Client: The target is the bacterial transcription termination/antitermination protein NusG: MSTVRARGREFLTMTMRWYAVQTLSGSEEKAVAALRQRVELHSLGPRFGRILVPSETVIDPKTKRKQTRRFFPGYVLVEMTLDNATFHLVKNTPRITGFVGDARNPSPVPNAEVDKITKMIAGDEDEAPRPVVDFEVGEEVRLTEGRYASMRGTIDEINEARGKVRVIINMFGRPVPTELSLHQIEKLQ

My starting design is a 67-residue minibinder: QKEITLLDLFDIVFKRALKKIKSKKSRRRRRRAGRYFLRNFLYFYKKLSRPERRPFRRFLSELKRFA

This is the structural model for those sequences.
């Protein structure tokens, strides 16, 4: 008895992998929108997973305007099962120029590497654009949320790259270090 | 069947960016393109932990030559 029901092997080859896909620069979102539409039109939804445009919206400190920072300008990441049908669907999508890697054998990106990208980009869609970081080590701040909300602490370390700070809270003469995001602290007046 | 790392992917992106910068016909256009890629790269470079920045440092110095 074949196990090809529902799709056969559910498909045991249904392990999706991540692929980097080259787009026209500046058209990443339009390319993704077109790809999603074509996937639906050709009933290939089960062969596709997430599509990631690694970017973040920030506020330019000089102009106060929103700007988009793209980690890979001209590229998007597509979680998909690769076969002849999906390969050609992607390649024929408007504003997509091809896959990264060998023209016939695209090179997948390991899940662990994609996880690094998502963590690095602060992939929360609901996170507001962050203002310029103007805190300094040694500055006293107030914690705005969490179990230590409304307490004061002193910044001990700033990880600008990850938007994290280490704040030392004085609890009854004891220093208590805690790691916080920049949105979890505020300047004292 | 070769997988690519984040560093490998970024090297590909970087080389394409350099080609685009160098293909601009005027110095003004090359500087504008250079500043665009440098701004995006520096933003993500700063999100790396300090030890993780090391293998990406060469991209920073190369892009600064055009900004």
């Amino acid at each position: 008895m074949s196990t090809v029901r529902a799709r056969g092997r559910e498909f045991l080859t249904m392990t999706m992998r991540w692929y980097a896909v080259q787009t026209l620069s500046g058209s990443e979102e339009k390319a993704v929108a077109a790809l999603r539409q074509r996937v639906e039109l050709h009933s290939l939804g089960p062969r596709f997973g997430r599509i990631l445009v690694p970017s973040e919206t920030v506020i330019d400190p000089k102009t106060k305007r929103k700007q988009t920072r793209r980690f890979f300008p001209g590229y998007v990441l597509v979680e998909m099962t690769l076969d002849n049908a999906t390969f050609h669907l992607v390649k024929n999508t408007p504003r997509i120029t091809g896959f990264v890697g060998d023209a016939r054998n695209p090179s997948p990106v390991p899940n662990a590497e994609v996880d690094k990208i998502t963590k690095m980009i602060a992939g929360d869609e609901d996170e507001a654009p962050r203002p310029v970081v103007d805190f300094e080590v040694g500055e006293e701040v107030r914690l705005t949320e969490g179990r230590y909300a409304s307490m004061r602490g002193t910044i001990d370390e700033i990880n600008e790259a990850r938007g994290k700070v280490r704040v030392i809270i004085n609890m009854f003469g004891r220093p208590v270090p805690t790691e916080l995001s920049l949105h979890q602290i505020e300047k004292l007046q | 069947q070769k997988e690519i790392t984040l560093l490998d992917l970024f090297d590909i992106v970087f080389k394409r960016a350099l080609k685009k910068i160098k293909s601009k016909k005027s110095r003004r256009r090359r500087r504008r393109a250079g500043r665009y890629f440098l701004r995006n790269f520096l933003y993500f470079y700063k999100k790396l932990s300090r030890p993780e920045r090391r293998p990406f440092r060469r991209f920073l110095s190369e892009l600064k030559r055009f900004a």

What site does it occupy?

Consultant: Its first two helices lie against a hydrophobic target loop, Phe71, Phe72 and Pro73, with charged target residues such as Glu56 and Arg69 nearby. Its N-terminal tail runs along target Ser107 to Pro110. Every structure and binding effect discussed here is computed, not measured.

Client: Call the best design so far the reference, and build each mutant on it. How does Leu9→Glu + Phe10→Tyr + Arg16→Asn affect recognition of the target?

Consultant: Predicted recognition suffers greatly. In the reference, binder Leu9 and Phe10 rest against target Phe72, while binder Arg16 hydrogen-bonds to the backbone of target Thr23 and Gly74. The mutant cannot be placed reliably, so its contacts are unknown. Burying a charge at position 9 is one plausible cause.

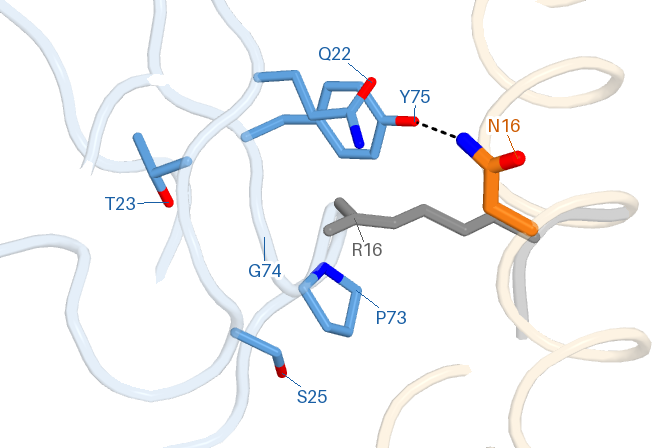
Arg16→Asn near target Thr23, Gly74 and Tyr75, with the old side chain gray, the new one orange and target residues blue. These views use one predicted model apiece and draw its polar contacts as dashes; the text counts only contacts that most of the models share.

Client: Does Glu3→Arg + Asn40→Glu + Tyr43→Phe gain or lose affinity?

Consultant: It loses a great deal of predicted affinity. Binder position 3 gives up its salt bridge to target Arg17, and positions 40 and 43 lose hydrogen bonds to the target's Arg70 backbone and Glu56, respectively. The binder shifts, and its new Glu40 salt bridge to target Arg69 apparently cannot compensate.

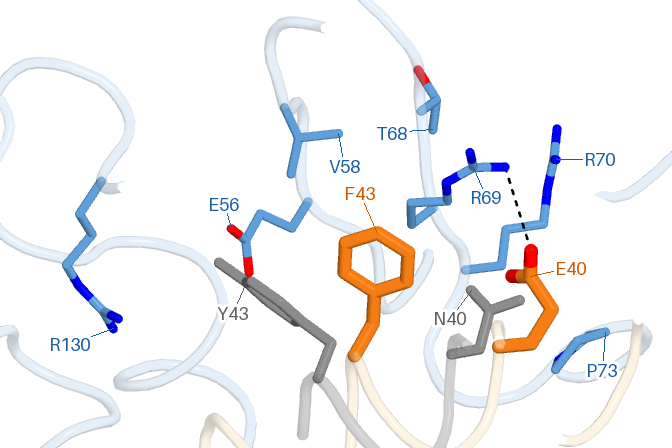
Tyr43→Phe + Asn40→Glu beside target Glu56, Arg69 and Arg70.

Client: Does Ile4→Val + Lys47→Tyr disrupt association?

Consultant: Yes, modelled association is severely disrupted. The binder's smaller Val4 no longer reaches target Val109. Its Tyr47 lies against target Phe71 and Met120 but cannot replace lysine's salt bridge to target Glu56. As the binder moves, its Tyr43 also lets go of that glutamate.

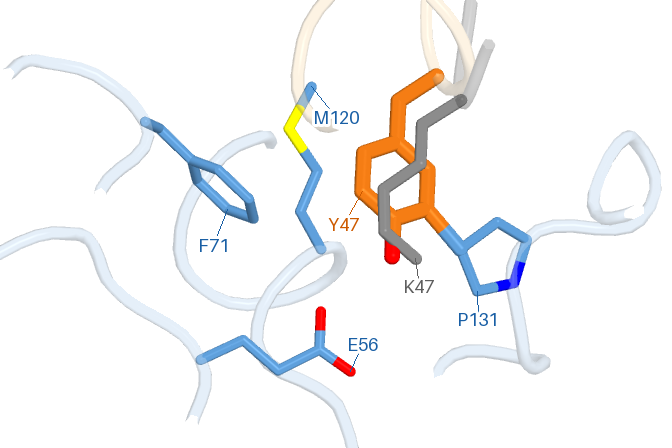
Lys47→Tyr near target Glu56, Phe71 and Met120, with the old binder overlaid on the new pose.

Client: How would you tag Tyr45→Leu + Lys46→Arg: better, worse or tie?

Consultant: Worse, by prediction. Both binder positions previously had little contact. Now Leu45 meets target Val132, and Arg46 forms a salt bridge with target Glu127 and a hydrogen bond to the target's Ala128 backbone. The binder repositions, but these added contacts don't explain the decline.

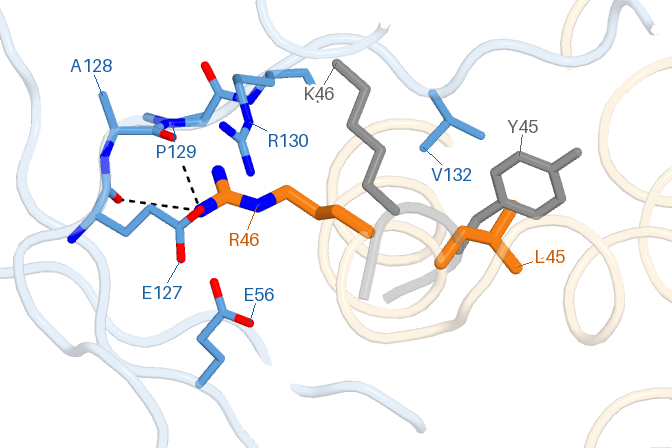
Tyr45→Leu + Lys46→Arg near target Glu127, Ala128 and Val132, with the old binder overlaid on the new pose.

Client: Does Gln1→Met + Phe44→Leu favour or disfavour binding?

Consultant: It is predicted to disfavour binding. Binder position 1 has little contact either way. Binder Leu44 keeps target Phe71 and adds target Phe72 and Met120, so the contacts offer no clear cause.

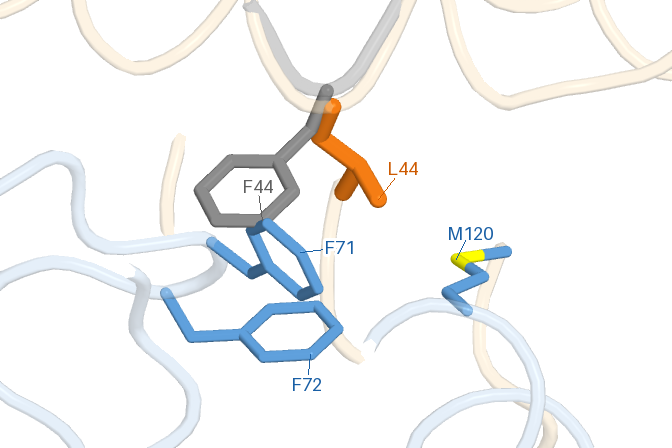
Phe44→Leu near target Phe71, Phe72 and Met120, with the old binder overlaid on the new pose.

Client: What happens to recognition with Leu6→Pro + Tyr43→Phe + Phe44→Gln?

Consultant: Computed recognition suffers badly. Binder position 6 loses target Phe72 and Ile117, plus its backbone hydrogen bond to target Glu113, probably because proline has no amide hydrogen. Binder Phe43 lacks the hydroxyl that bonded to target Glu56, and Gln44 puts a polar group against target Phe71. All three could contribute.

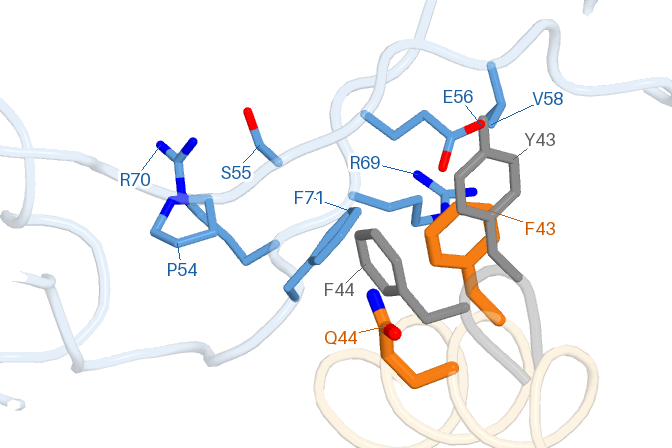
Tyr43→Phe + Phe44→Gln beside target Glu56, Arg69 and Phe71.

Client: Is affinity gained or lost with Glu3→Ser + Ile12→Arg?

Consultant: A loss is expected. Binder Arg12 settles against target Tyr75 and Val100, which isoleucine only grazed. However, binder Ser3 cannot keep the salt bridge to target Arg17, and the shifted binder's Phe37 and Asn40 leave target Pro73. Those losses may outweigh the gain.

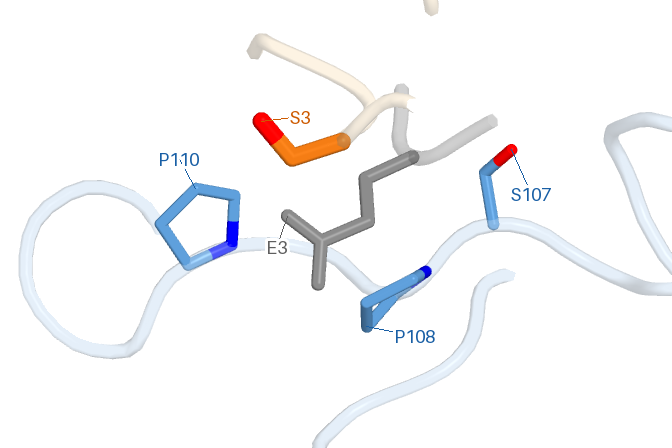
Glu3→Ser near target Pro108 and Pro110, with the old binder overlaid on the new pose.

Client: Is association disrupted by Ile4→Leu + Lys47→Tyr?

Consultant: Yes, heavily, in the prediction. Binder Leu4 keeps isoleucine's contacts and adds target Val100. Binder Tyr47 again forfeits the salt bridge to target Glu56, and binder Phe44 slips off target Phe71. Two poor mutants now share Tyr47, which makes it the likelier cause, although neither isolates it.

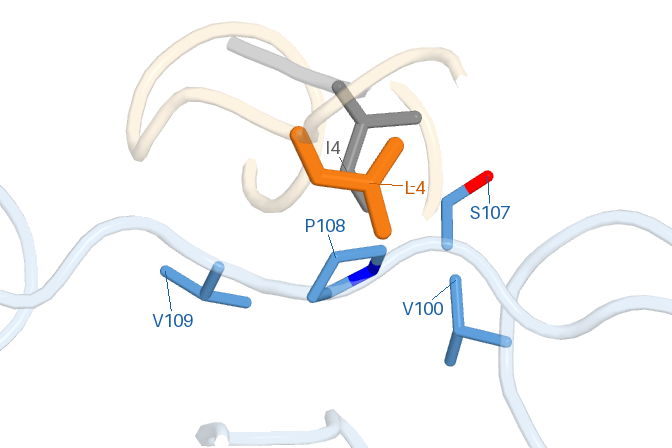
Ile4→Leu near target Val100, Ser107 and Val109, with the old binder overlaid on the new pose.

Client: Better, worse or tie for Leu6→Ile + Tyr43→Ser + Lys46→Arg?

Consultant: Better, as computed, so this becomes the reference. Binder Ile6 keeps target Phe72 and Ile117 while adding packing against target Glu113 and Lys116. The small hydroxyl side chain of binder Ser43 preserves the hydrogen bond to target Glu56. Binder Arg46 forms a salt bridge with target Glu160 and bonds to the backbone of target Val133 and Phe135. That arginine also appeared in a losing mutant, so credit belongs to the combination.

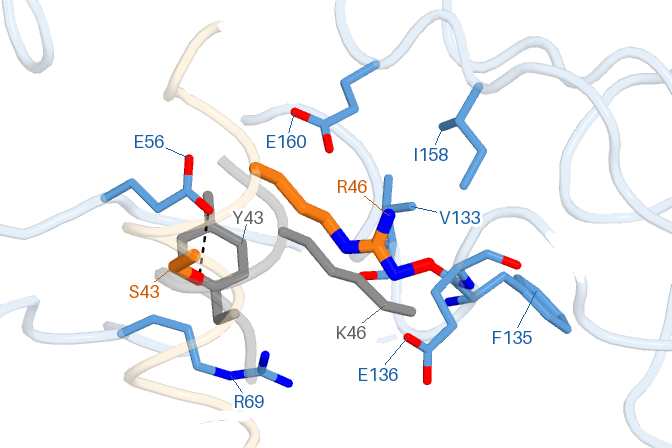
Tyr43→Ser + Lys46→Arg among target Glu56, Val133, Phe135 and Glu160.

Client: Is binding favoured or disfavoured by Ser43→Ala + Phe44→Tyr?

Consultant: Neither: predicted binding is about the same, and the reference stays. Binder Ala43 loses the hydrogen bond to target Glu56 but touches target Phe71, while binder Tyr44 adds target Ile117. Extra packing may offset the lost bond.

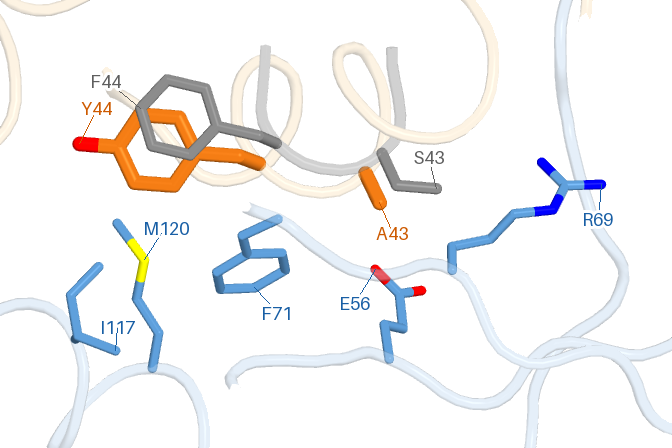
Ser43→Ala + Phe44→Tyr beside target Glu56, Phe71 and Ile117.

Client: How does recognition respond to Lys2→His + Phe37→Tyr + Asn40→Asp?

Consultant: It is predicted to suffer. Binder positions 2 and 37 keep their contacts, but Asp40 loses target Pro73 and the hydrogen bond to the target's Arg70 backbone. Asparagine's amide can donate to a backbone carbonyl, whereas aspartate, like the earlier glutamate, cannot. That may account for the decline.

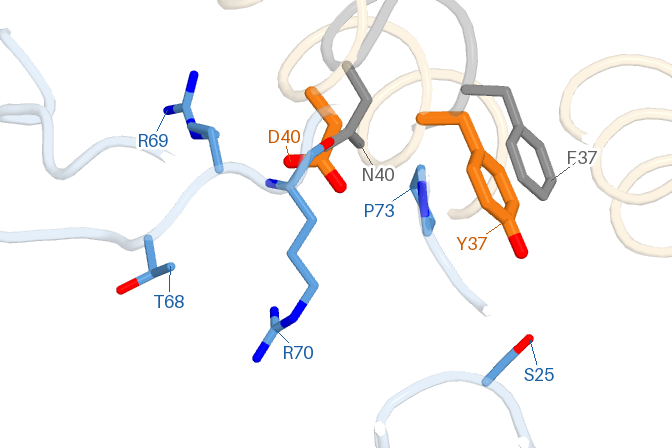
Phe37→Tyr + Asn40→Asp beside target Arg69, Arg70 and Pro73.

Client: Does affinity rise or fall with Arg46→Asn + Arg50→Phe + Leu60→Phe?

Consultant: Modelled affinity hardly moves, so the reference stands. Binder Asn46 gives up arginine's salt bridge and backbone bonds, while Phe50 finds a new patch including target Val165 and Arg166. Binder Phe60 makes no lasting contact. Either the changes balance, or the arginine's contacts matter little.

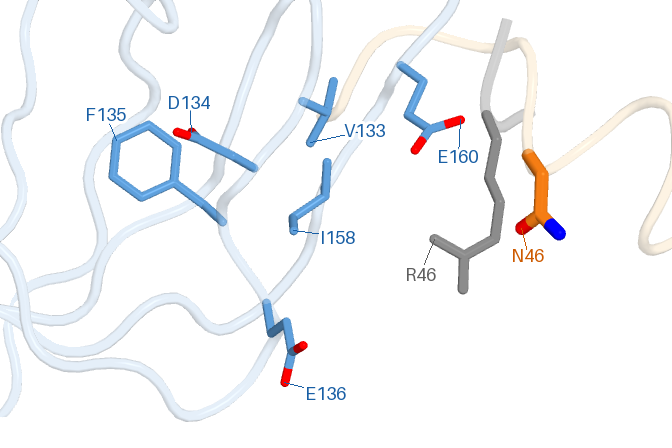
Arg46→Asn near target Val133, Phe135 and Glu160.

Client: Would Gln1→Thr + Phe10→Leu + Phe44→Leu disrupt association?

Consultant: No, computed association is essentially unaffected, and these edits are not kept. Binder Thr1 loses a hydrogen bond to the target's Pro106 backbone. Binder Leu10 leaves target Phe71 but holds target Phe72, which binder Leu44 now also reaches. Leucines seem to cover this hydrophobic loop adequately here, although Leu44 was part of an earlier loss.

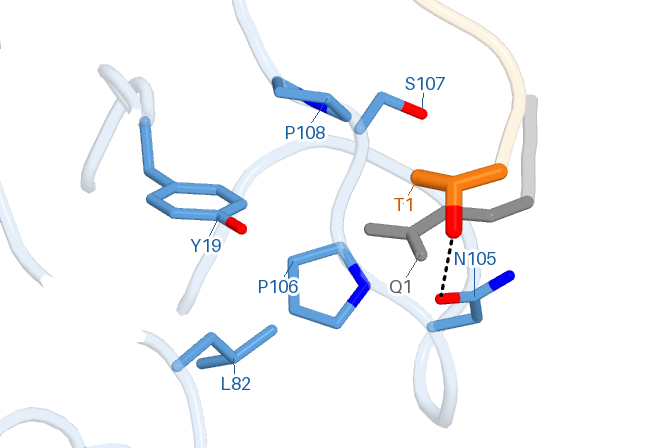
Gln1→Thr near target Asn105, Pro106 and Pro108.

Client: Which tag fits Ile6→Pro + Leu48→Gln + Leu60→Arg: better, worse or tie?

Consultant: Worse, by a wide predicted margin. Binder Pro6 again loses target Phe72, Ile117 and the hydrogen bond to target Glu113. Polar Gln48 on the binder only brushes target Met120, where leucine packed. A new salt bridge from binder Arg60 to target Glu136 appears insufficient to compensate.

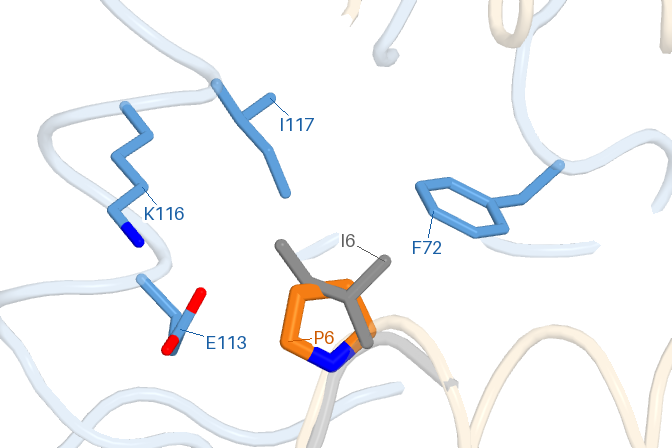
Ile6→Pro beside target Phe72, Glu113 and Ile117.

Client: Does Ile6→Leu + Phe44→Gly work for or against binding?

Consultant: Against it, according to the prediction. Binder Leu6 still rests on target Phe72 and Ile117, but Gly44 has no side chain to cover target Phe71 and Met120. Lost packing is a likely cause, and glycine may also loosen the helix.

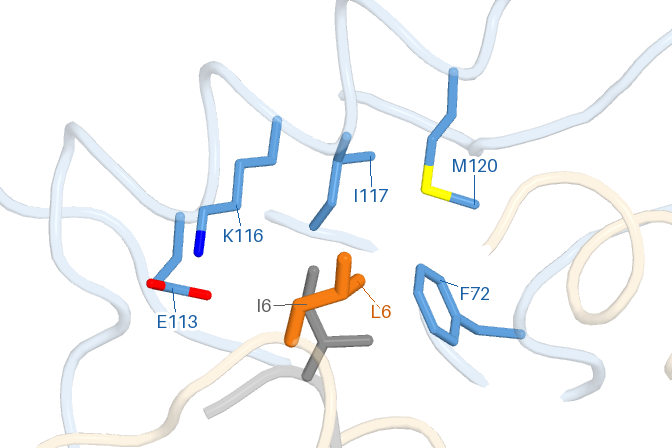
Ile6→Leu near target Phe72, Ile117 and Met120, with the old binder overlaid on the new pose.

Client: What does Phe44→Leu + Lys47→Glu do to recognition?

Consultant: Modelled recognition suffers. Binder Leu44 retains its hydrophobic partners, but Glu47 puts a negative charge beside target Glu56, where lysine made a salt bridge. Repulsion is plausible, though the leucine may contribute too.

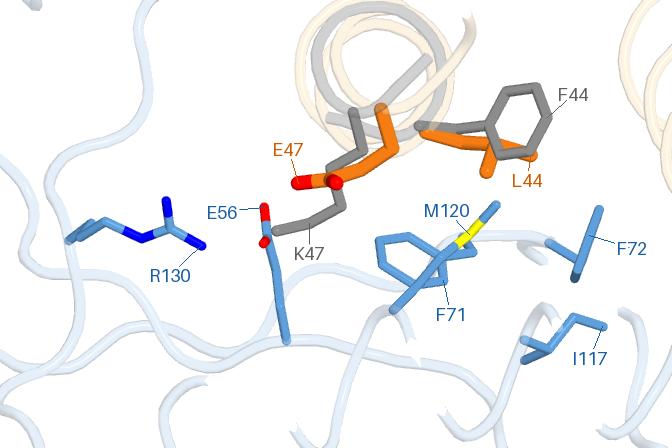
Phe44→Leu + Lys47→Glu beside target Glu56, Phe71 and Met120.

Client: Does Arg16→Asn + Lys47→Arg lose or gain affinity against the reference?

Consultant: It gains predicted affinity and becomes the reference. Binder Arg47 keeps the salt bridge to target Glu56 and adds one to target Asp124, probably helped by its longer reach and broad charged group. Binder Asn16 trades bonds to the target backbone for a hydrogen bond to target Tyr75. The extra salt bridge is an appealing explanation, but neither edit appears alone.

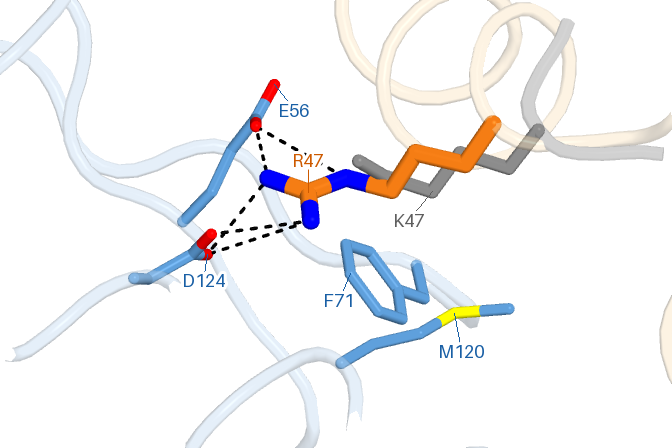
Lys47→Arg among target Glu56, Phe71, Met120 and Asp124.

Client: Does Gln1→Phe + Lys2→Leu + Leu60→Tyr disrupt association?

Consultant: Yes, association is expected to weaken. Binder Phe1 only skims target Pro108, where glutamine packed. Binder Leu2 keeps its backbone bond to target Ser107, and Tyr60 gains target Glu136. Elsewhere, binder Val13 and Phe14 leave target Pro73, so poorer central packing may be responsible.

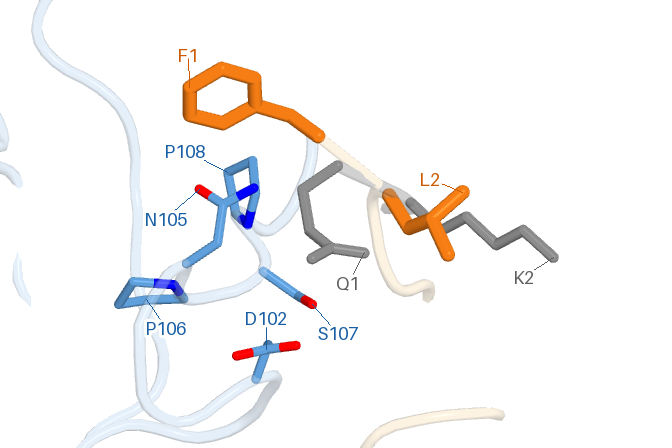
Gln1→Phe + Lys2→Leu near target Pro106, Ser107 and Pro108.

Client: Which design is best overall?

Consultant: The one carrying Leu6→Ile + Arg16→Asn + Tyr43→Ser + Lys46→Arg + Lys47→Arg. It is predicted to bind far better than the start, with a confidently modelled interface. Its sequence is: QKEITILDLFDIVFKNALKKIKSKKSRRRRRRAGRYFLRNFLSFYRRLSRPERRPFRRFLSELKRFA

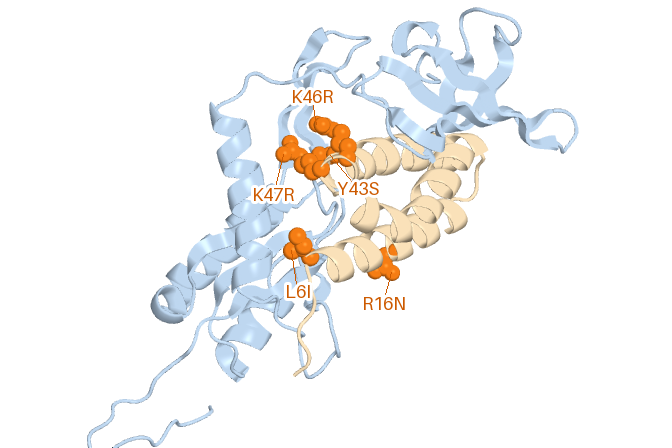
The whole final complex, with the target pale blue, the binder pale orange and side chains that differ from the start as orange spheres.

Client: What does this target want from a binder?

Consultant: The predictions favour a hydrophobic centre. Binder Leu9, Phe10, Val13, Phe37 and Phe44 cover the target's Phe71 to Pro73 loop, while binder Ile6 meets target Ile117. Position 44 seems to need bulk, with tyrosine or leucine tolerated in some combinations.

Around that centre, they favour matched polar partners: binder Glu3 for target Arg17, binder Asn40 for the target's Arg70 backbone, and a positive residue at binder position 47, where arginine reaches both target Glu56 and Asp124. Binder Ile4 pairs its backbone with target Pro108, and position 43 can be small. Binder Arg46 looks less important, since it has no steady contact in the final complex.

The predictions argue against proline at binder position 6, acids at 9, 40 or 47, tyrosine at 47, glycine or glutamine at 44, and removing the acid at 3. Each of those edits comes with others, so these warnings are inferences, strongest where the same loss recurs.